# Side-chain replacements in a minibinder against flavin reductase

The target was flavin reductase from Micromonosporaceae.

Target sequence: MSKPPSHSDQPRSLAQPGRPGVTTHNPIKPAWTCGGCAGEWPCHTRRRELRAEYDRAPVSLALYLAAQLVDAAQDLVYVPAGNLYHRFLGWAR

Starting binder sequence: GPSDKVITLAILVFMLVLKLYEDSPDFRESVKEFLEELKNREVLREEFSEEELELVVKFGEFVAKIVEEKGIIPKNQEEAEKLFMKLWNEFLSQ

This is the structural model for those sequences.
């Protein structure tokens, strides 16, 4: 059963794996590894997907990634904040 | 105007101040501690000048004041983006 199309839909920022055209490169908490490739989230593939999804929308991308960083900081308590900044936000500038 | 990397750090600070407002039993003290730690973090001092870090700290203080006074918490990412842009532009126009 297919999902109706939508032009103003924002599922890409809250995507769940298992739907056609959505990512499997979601974070596996609390370790924050990638569910698709087992490296650190956001992995190389997820970064590429996010750049495409947020094309010409840098503030929106940064807000999404900042929200993820805030959640990750609660799990990755031993990682200094500056290192989390580089990992989550630094690549997207 | 400020560089993309400064704007990105400002967005992070905005979101963290909002999180502290939601979660912290002592918001003012938590914000003070957070902003002091941010300014002194060695890794950030390698990437940002003292002036850039000071600007973002002052923005964090501005956000904390407004959020506490008005009690406004954005309900979703769209509202958060609108609030960030409003406060950032207001801050820079001072």
């Amino acid at each position: 059963m297919s999902k109706p199309p939508s032009h103003s839909d924002q599922p890409r920022s809250l995507a769940q794996p298992g739907r056609p055209g959505v990512t499997t490169h979601n974070p596996i908490k609390p370790a924050w590894t990638c569910g698709g490739c087992a490296g650190e989230w956001p992995c190389h593939t997820r970064r590429r997907e996010l750049r495409a999804e947020y094309d010409r929308a840098p503030v929106s991308l940064a807000l999404y990634l900042a929200a993820q960083l805030v959640d990750a900081a609660q799990d990755l308590v031993y990682v200094p904040a500056g290192n989390l900044y580089h990992r989550f936000l630094g690549w997207a500038r | 105007g400020p560089s993309d990397k400064v704007i990105t750090l400002a967005i992070l600070v905005f979101m963290l101040v909002l999180k502290l407002y939601e979660d912290s039993p002592d918001f003012r003290e938590s914000v003070k501690e957070f902003l002091e730690e941010l300014k002194n973090r060695e890794v950030l001092r390698e990437e940002f000048s003292e002036e850039e870090l000071e600007l973002v700290v002052k923005f964090g203080e501005f956000v904390a004041k407004i959020v506490e006074e008005k009690g406004i918490i954005p309900k979703n990412q769209e509202e958060a983006e609108k609030l960030f842009m409003k406060l950032w532009n207001e801050f820079l126009s001072q």

All structures were computer models, and the effects on binding were predicted from them rather than measured.

(1) The first mutant changed binder Leu12 to Phe, in helix 1, and gave a predicted gain. Like the leucine, the phenylalanine lay against target Leu69, Tyr85 and Leu89, and its larger ring probably filled this hydrophobic patch more fully. Binder Arg41 also gained contact with target Pro80 and Gly82, and binder Val43 with target His86. This mutant became the running best.

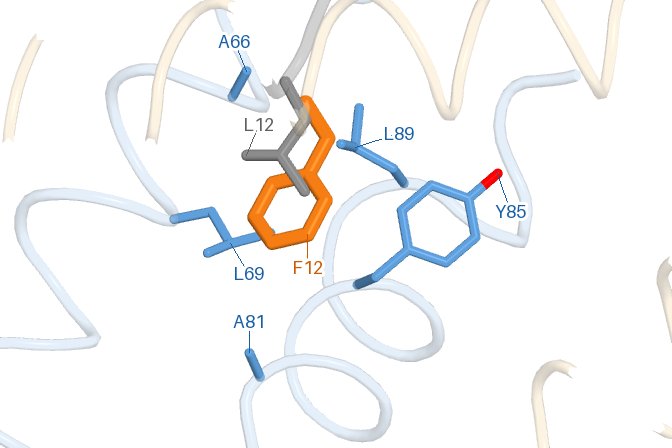
Binder Leu12 to Phe, with the old side chain in gray, the new one in orange and target residues, including Leu69, Tyr85 and Leu89, in blue. Throughout, dashed lines are the polar contacts of just the one model drawn; the text counts only contacts that most of the models share.

(2) Changing binder Phe12 to Val came out behind in the prediction. Valine still met target Tyr85 and Leu89 but no longer reached Leu69, which suggested that the patch needed a longer side chain. Binder Lys5 and Arg41 also lost their respective contacts with target Arg93 and Gly82. Phe12 was retained.

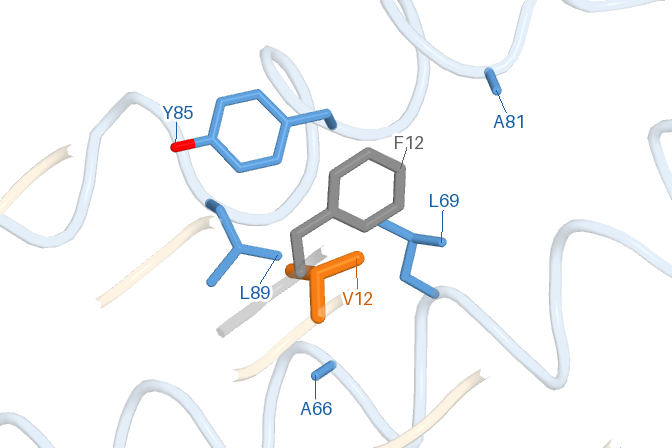
Binder Phe12 to Val, beside target Leu69, Tyr85 and Leu89.

(3) The replacement of binder Ile11 to Leu, in helix 1, produced a large predicted loss and was discarded. Isoleucine had rested on target Val59, Ala62 and Leu63, whereas the mutant could not be placed reliably on the target. Since the two side chains are equal in size, the position of the branch may have mattered, although there were no dependable new contacts to confirm this.

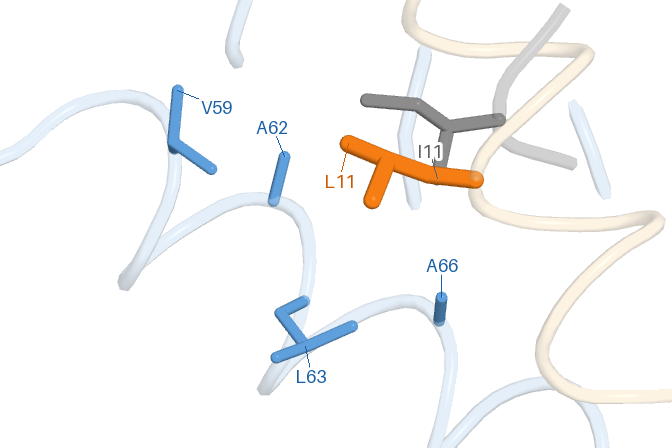
Binder Ile11 to Leu, with target Val59, Ala62, Leu63 and Ala66.

(4) Binder Glu37 to Ile, in helix 2, was predicted to boost binding and entered the running best. The glutamate had only grazed target Pro80 and Ala81, and the isoleucine had no lasting partner on the target. The binder shifted its position, and its Arg41 lost contact with target Gly82. The contacts did not explain the gain, which may have been indirect.

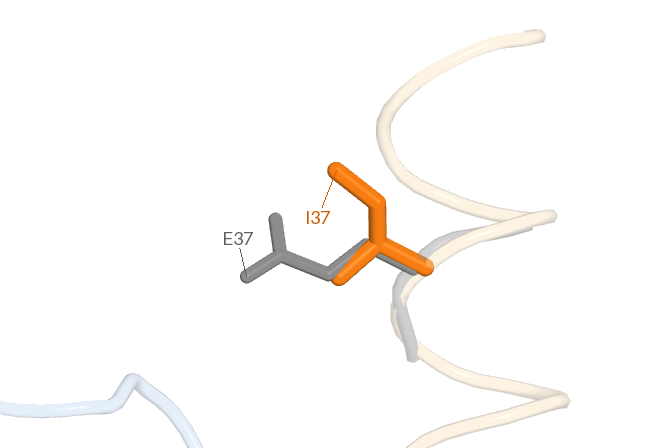
Binder Glu37 to Ile, with the old binder superimposed on the new pose and no target residue near enough to draw.

(5) A mutant carrying binder Asp23 to Thr, in helix 1, was inferior by the score. The aspartate had lightly touched target Gln74; threonine made no consistent contact, and the binder moved on the target. A carboxylate can accept a hydrogen bond from a glutamine amide, so Asp23 may have helped to steady this edge of the interface. It was kept.

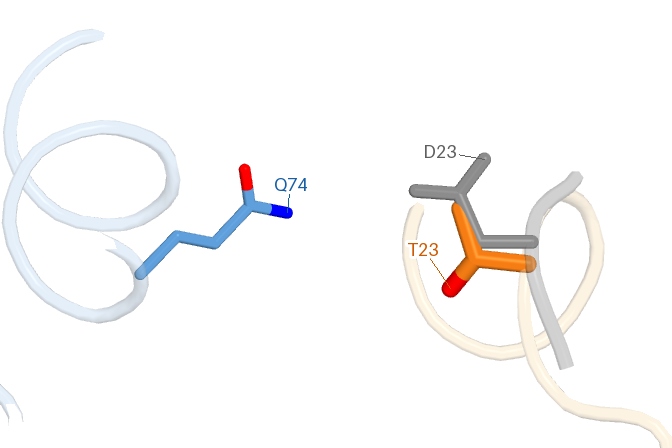
Binder Asp23 to Thr, near target Gln74.

(6) Reversing a charge in helix 1, binder Lys5 to Glu, was predicted to diminish binding. Lysine had brushed target Tyr85 and Arg93, while glutamate settled against Arg93. An acid beside an arginine would ordinarily seem favorable, but no salt bridge appeared, and the contacts left the loss unexplained. The running best was unchanged.

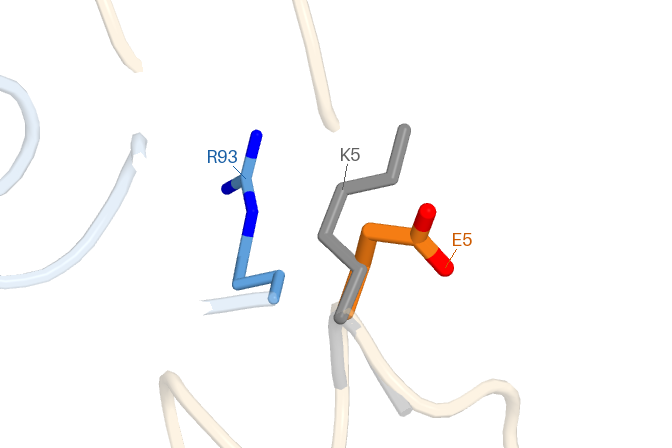
Binder Lys5 to Glu, near target Arg93.

(7) With binder Thr8 changed to Trp, in helix 1, the design fell far behind in the prediction. Threonine had fitted against target Tyr85, Leu89 and Arg93, but the mutant yielded no trustworthy arrangement of the complex. The indole was probably too bulky for the space between the two proteins, and Thr8 stayed.

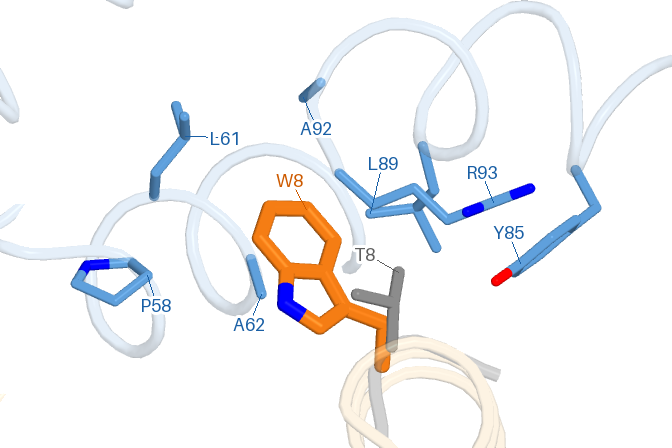
Binder Thr8 to Trp, among target residues including Ala62, Tyr85, Leu89 and Arg93.

(8) Binder Leu16 to Lys, also in helix 1, came out ahead in the prediction and was carried forward. Both side chains lay against target Val70, and the backbone of binder Leu9 gained a hydrogen bond to target Tyr85. Lysine may have suited this site because its methylene groups could cover the valine while its charged tip remained in water.

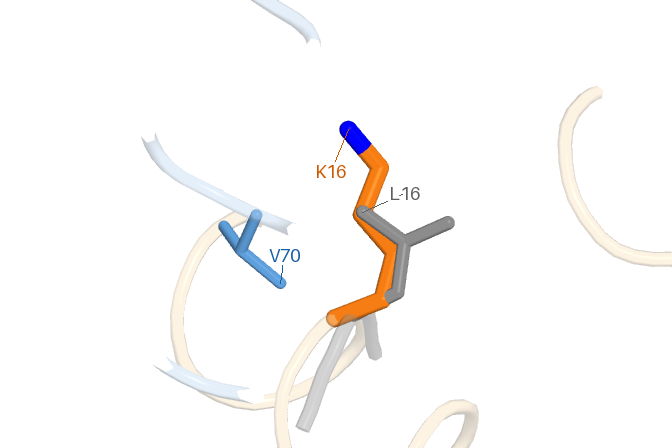
Binder Leu16 to Lys, beside target Val70.

(9) Reverting binder Ile37 to Glu brought a predicted loss, so the running best kept isoleucine. Neither residue held a stable contact with the target. The result agreed with the fourth mutant, but again the interface offered no direct explanation.

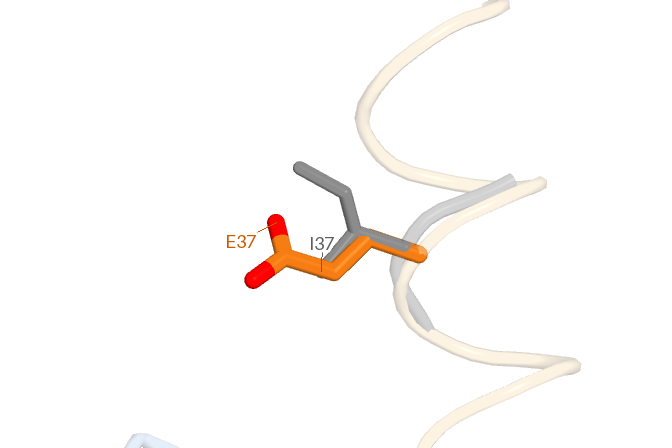
Binder Ile37 to Glu, with no target residue close enough to show.

(10) Two binder replacements, Lys5 to Glu and Leu44 to Ile, were together superior by the score, and both joined the running best. Position 5 remained against target Arg93 and position 44, in helix 3, against target Tyr85, while binder Gln77 lost contact with target Leu63. These contacts did not account for the gain. Glu5 alone had fared worse earlier, but that was before Lys16 was present, and Ile44 was never tried alone, so neither could be given the credit.

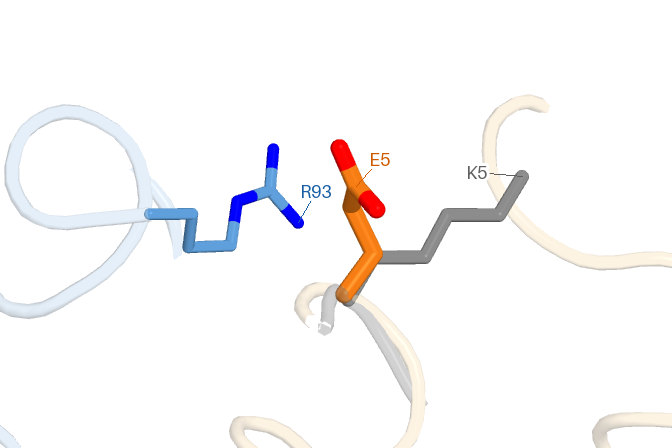
Binder Lys5 to Glu, shown with target Arg93.

(11) Pairing binder Phe14 to Val, in helix 1, with Gln77 to Thr, in helix 5, was predicted to diminish binding greatly. Valine gave up the contact that the ring had made with target Leu63. Glutamine had hydrogen-bonded to the backbone of target Ser60 and leaned on Tyr64, whereas threonine merely skimmed target Leu63. Both new side chains seemed too short, although their effects could not be separated. Neither was kept.

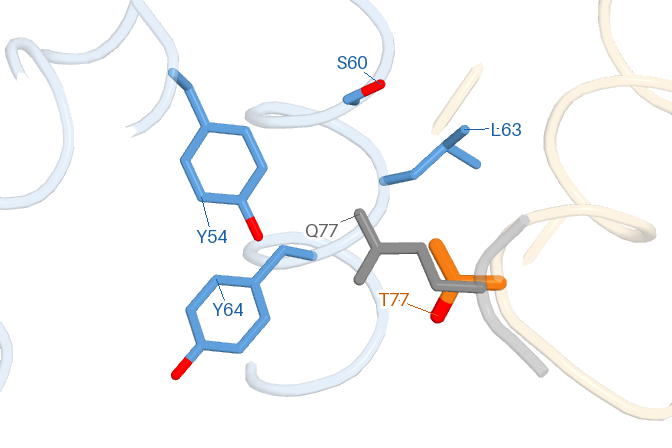
Binder Gln77 to Thr, with target Tyr54, Ser60, Leu63 and Tyr64.

(12) Binder Phe12 to Met together with Lys19 to His, both in helix 1, came out behind in the prediction and was set aside. Methionine kept target Leu69, Tyr85 and Leu89 but missed Val70, which the phenylalanine reached in the running best. Histidine, like lysine, met target Val70. Binder Thr8 and Phe48 gained contact with target Tyr85, but binder Leu9 lost its hydrogen bond to that residue, and binder Lys16 left target Val70. Poorer coverage of the valine may have contributed, through either replacement.

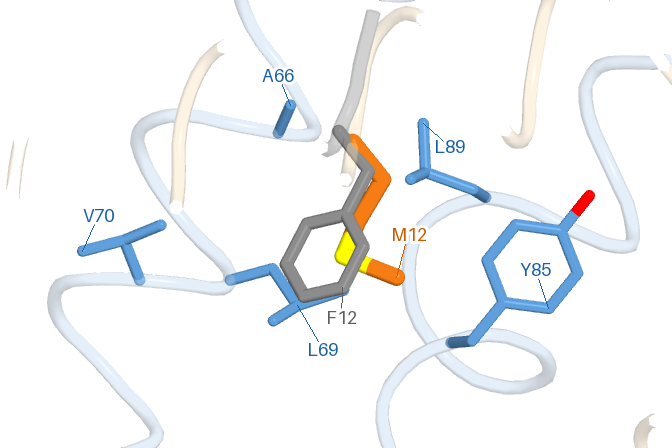
Binder Phe12 to Met, beside target Leu69, Val70, Tyr85 and Leu89.

(13) The combination of binder Leu53 to Ile, in helix 4, and Glu81 to Val, in helix 5, gave a large predicted loss and was not adopted. Position 53 had no persistent target contact in either form. Glu81 had lain across target Val59, Ser60 and Leu63 and hydrogen-bonded to Ser60; valine lost both that bond and the Val59 contact. A new salt bridge from binder Lys19 to target Asp71 and a contact from binder Ala80 to target Leu63 did not compensate. The missing hydrogen bond was a plausible cause, though Ile53 might also have disturbed the binder's fold.

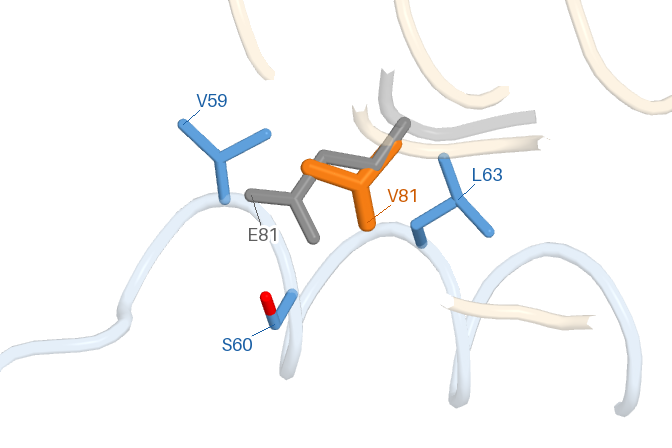
Binder Glu81 to Val, with target Val59, Ser60 and Leu63.

(14) Changing binder Thr8 to Met proved inferior by the score. Methionine kept target Leu89 and Arg93 and added Ala92, and binder Gln77 reached target Gly18. However, the hydrogen bond between the binder's Leu9 backbone and target Tyr85 disappeared, suggesting that the longer side chain hindered close seating of helix 1. Threonine was retained.

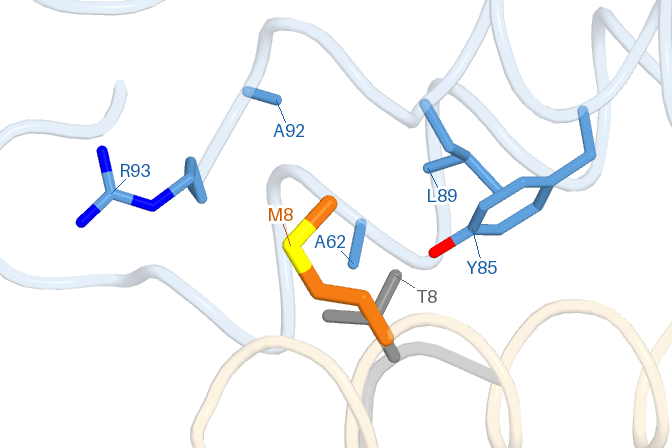
Binder Thr8 to Met, near target Tyr85, Leu89, Ala92 and Arg93.

(15) A mutant with binder Met15 to Leu, in helix 1, and Glu81 to Val came out far behind in the prediction and was dropped. Leucine preserved the contacts with target Leu63, Ala66 and Ala67. Valine met target Val59, Ser60 and Leu63 but could not supply the hydrogen bond to Ser60. Target Leu63 gained binder Gln77 and Ala80 as neighbors and lost binder Phe14, while binder Lys16 parted from target Val70. A second large loss involving Val81 pointed toward the hydrogen bond, without clearing Leu15.

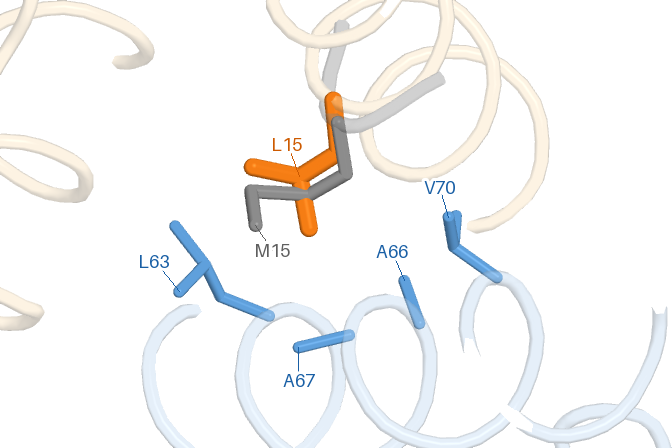
Binder Met15 to Leu, with target Leu63, Ala66, Ala67 and Val70.

(16) Binder Thr8 to Leu was predicted to diminish binding sharply. Leucine held target Arg93 but lost Leu89, and the backbone hydrogen bond from binder Leu9 to target Tyr85 was again absent. Taken with tryptophan and methionine, this implied a site with little spare room, where flexible methionine was the least disruptive of the larger residues. Thr8 remained in place.

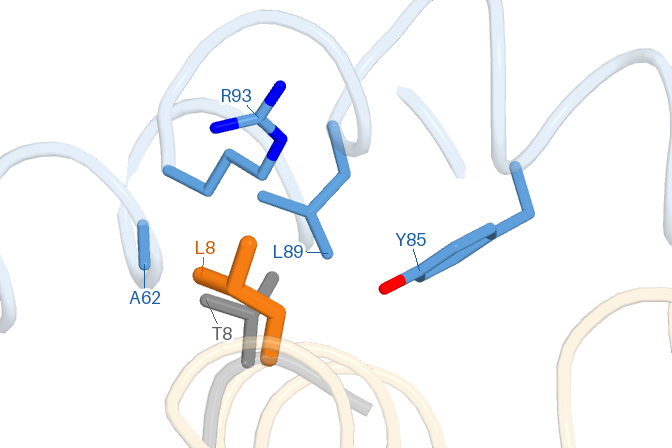
Binder Thr8 to Leu, near target Ala62, Tyr85, Leu89 and Arg93.

(17) Combining binder Ile37 to Glu with Val43 to Ser, in helix 3, yielded a predicted gain, and both passed into the running best. Position 37 still had no regular partner on the target. Valine had rested on target Gly82, which serine touched only faintly, so added contact did not explain the result. Because Glu37 alone had been unfavorable, a small polar residue at position 43 may have helped, but serine was not tested separately.

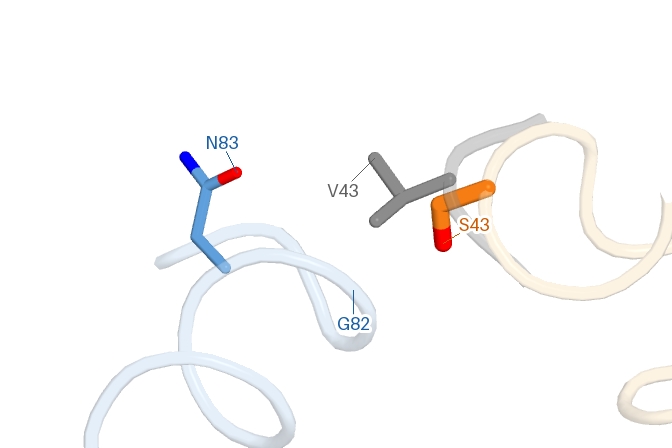
Binder Val43 to Ser, beside target Gly82 and Asn83.

(18) The double replacement of binder Gln77 to Arg and Glu81 to Asp was far inferior by the score and was rejected. Arginine kept target Tyr64 but lost Leu63 and the hydrogen bond to the Ser60 backbone. Aspartate still hydrogen-bonded to target Ser60 and met Leu63, but no longer reached Val59. Elsewhere, binder Arg41 moved from target Ala81 to Pro80, binder Thr8 met target Tyr85, and the binder's Ser43 backbone bonded to target His86. Helix 5 appeared to need side chains of the proper length as well as polarity, though neither replacement was isolated.

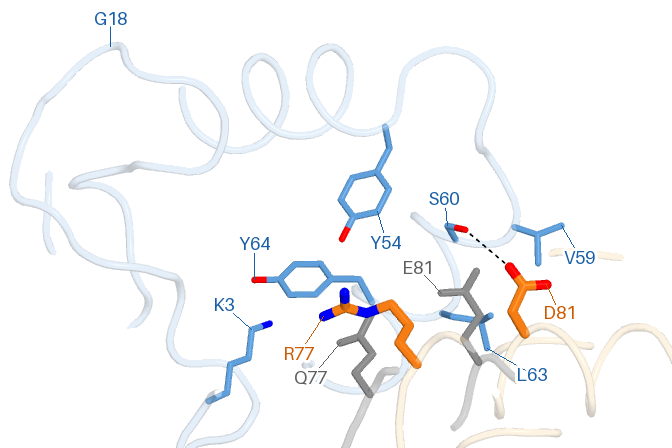
Binder Gln77 to Arg and Glu81 to Asp, with target residues including Val59, Ser60, Leu63 and Tyr64.

(19) Changing binder Glu5 to Gln caused a large predicted loss, and Glu5 was kept. Glutamate had sat against target Arg93, whereas glutamine made only glancing contact with target Tyr85 and Arg93. Binder Thr8 gained contact with target Tyr85, and binder Glu47 a hydrogen bond to target His86, without making up the difference. Attraction to the arginine may have mattered in this design, but the earlier advantage of lysine over glutamate suggested that any such preference depended on the surrounding sequence.

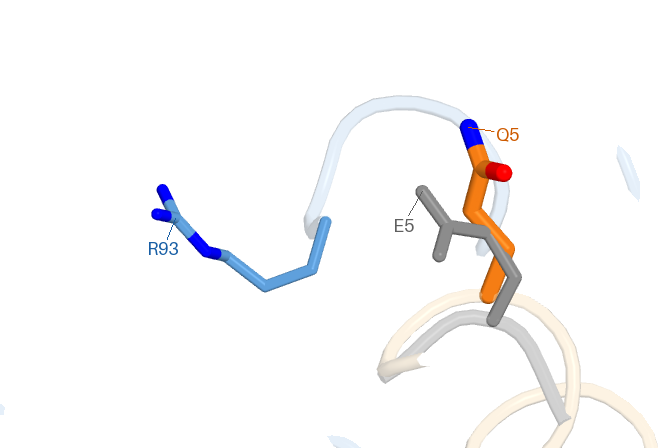
Binder Glu5 to Gln, near target Arg93.

The best design overall was the seventeenth mutant, which came out far ahead of the start in the prediction and had a confidently modelled interface. It carried Lys5 to Glu, Leu12 to Phe, Leu16 to Lys, Val43 to Ser and Leu44 to Ile, with position 37 restored to glutamate.

Final binder sequence: GPSDEVITLAIFVFMKVLKLYEDSPDFRESVKEFLEELKNRESIREEFSEEELELVVKFGEFVAKIVEEKGIIPKNQEEAEKLFMKLWNEFLSQ

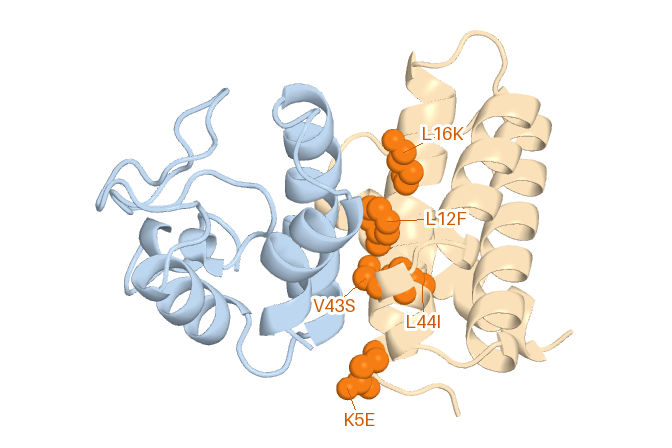
The whole final complex, with the target in pale blue, the binder in pale orange and the side chains that differ from the start as orange spheres.

Overall, the predictions favored a binder whose helix 1 closely matched the target's hydrophobic helical surface. Binder Phe12 supplied an aromatic ring for target Leu69, Tyr85 and Leu89, binder Ile11 a β-branched chain for target Val59, Ala62 and Leu63, and binder Thr8 a small residue beside target Leu89 and Arg93. Binder Phe14 and Met15 covered target Leu63, although each was varied only in a pair. Around this core, the favored binder residues were polar: Lys16 and Lys19 over target Val70, Asp23 hydrogen-bonded to target Gln74 and, in the final sequence, Glu5 beside target Arg93, which also formed a salt bridge with binder Glu47. On helix 5, paired replacements supported keeping Gln77 and Glu81, which could both hydrogen-bond to target Ser60 and lie against its nonpolar neighbors. The predictions argued against enlarging binder position 8, moving the branch at 11, shrinking 12, neutralizing Glu5 in the final design, or giving up the reach and hydrogen bonds of 77 and 81.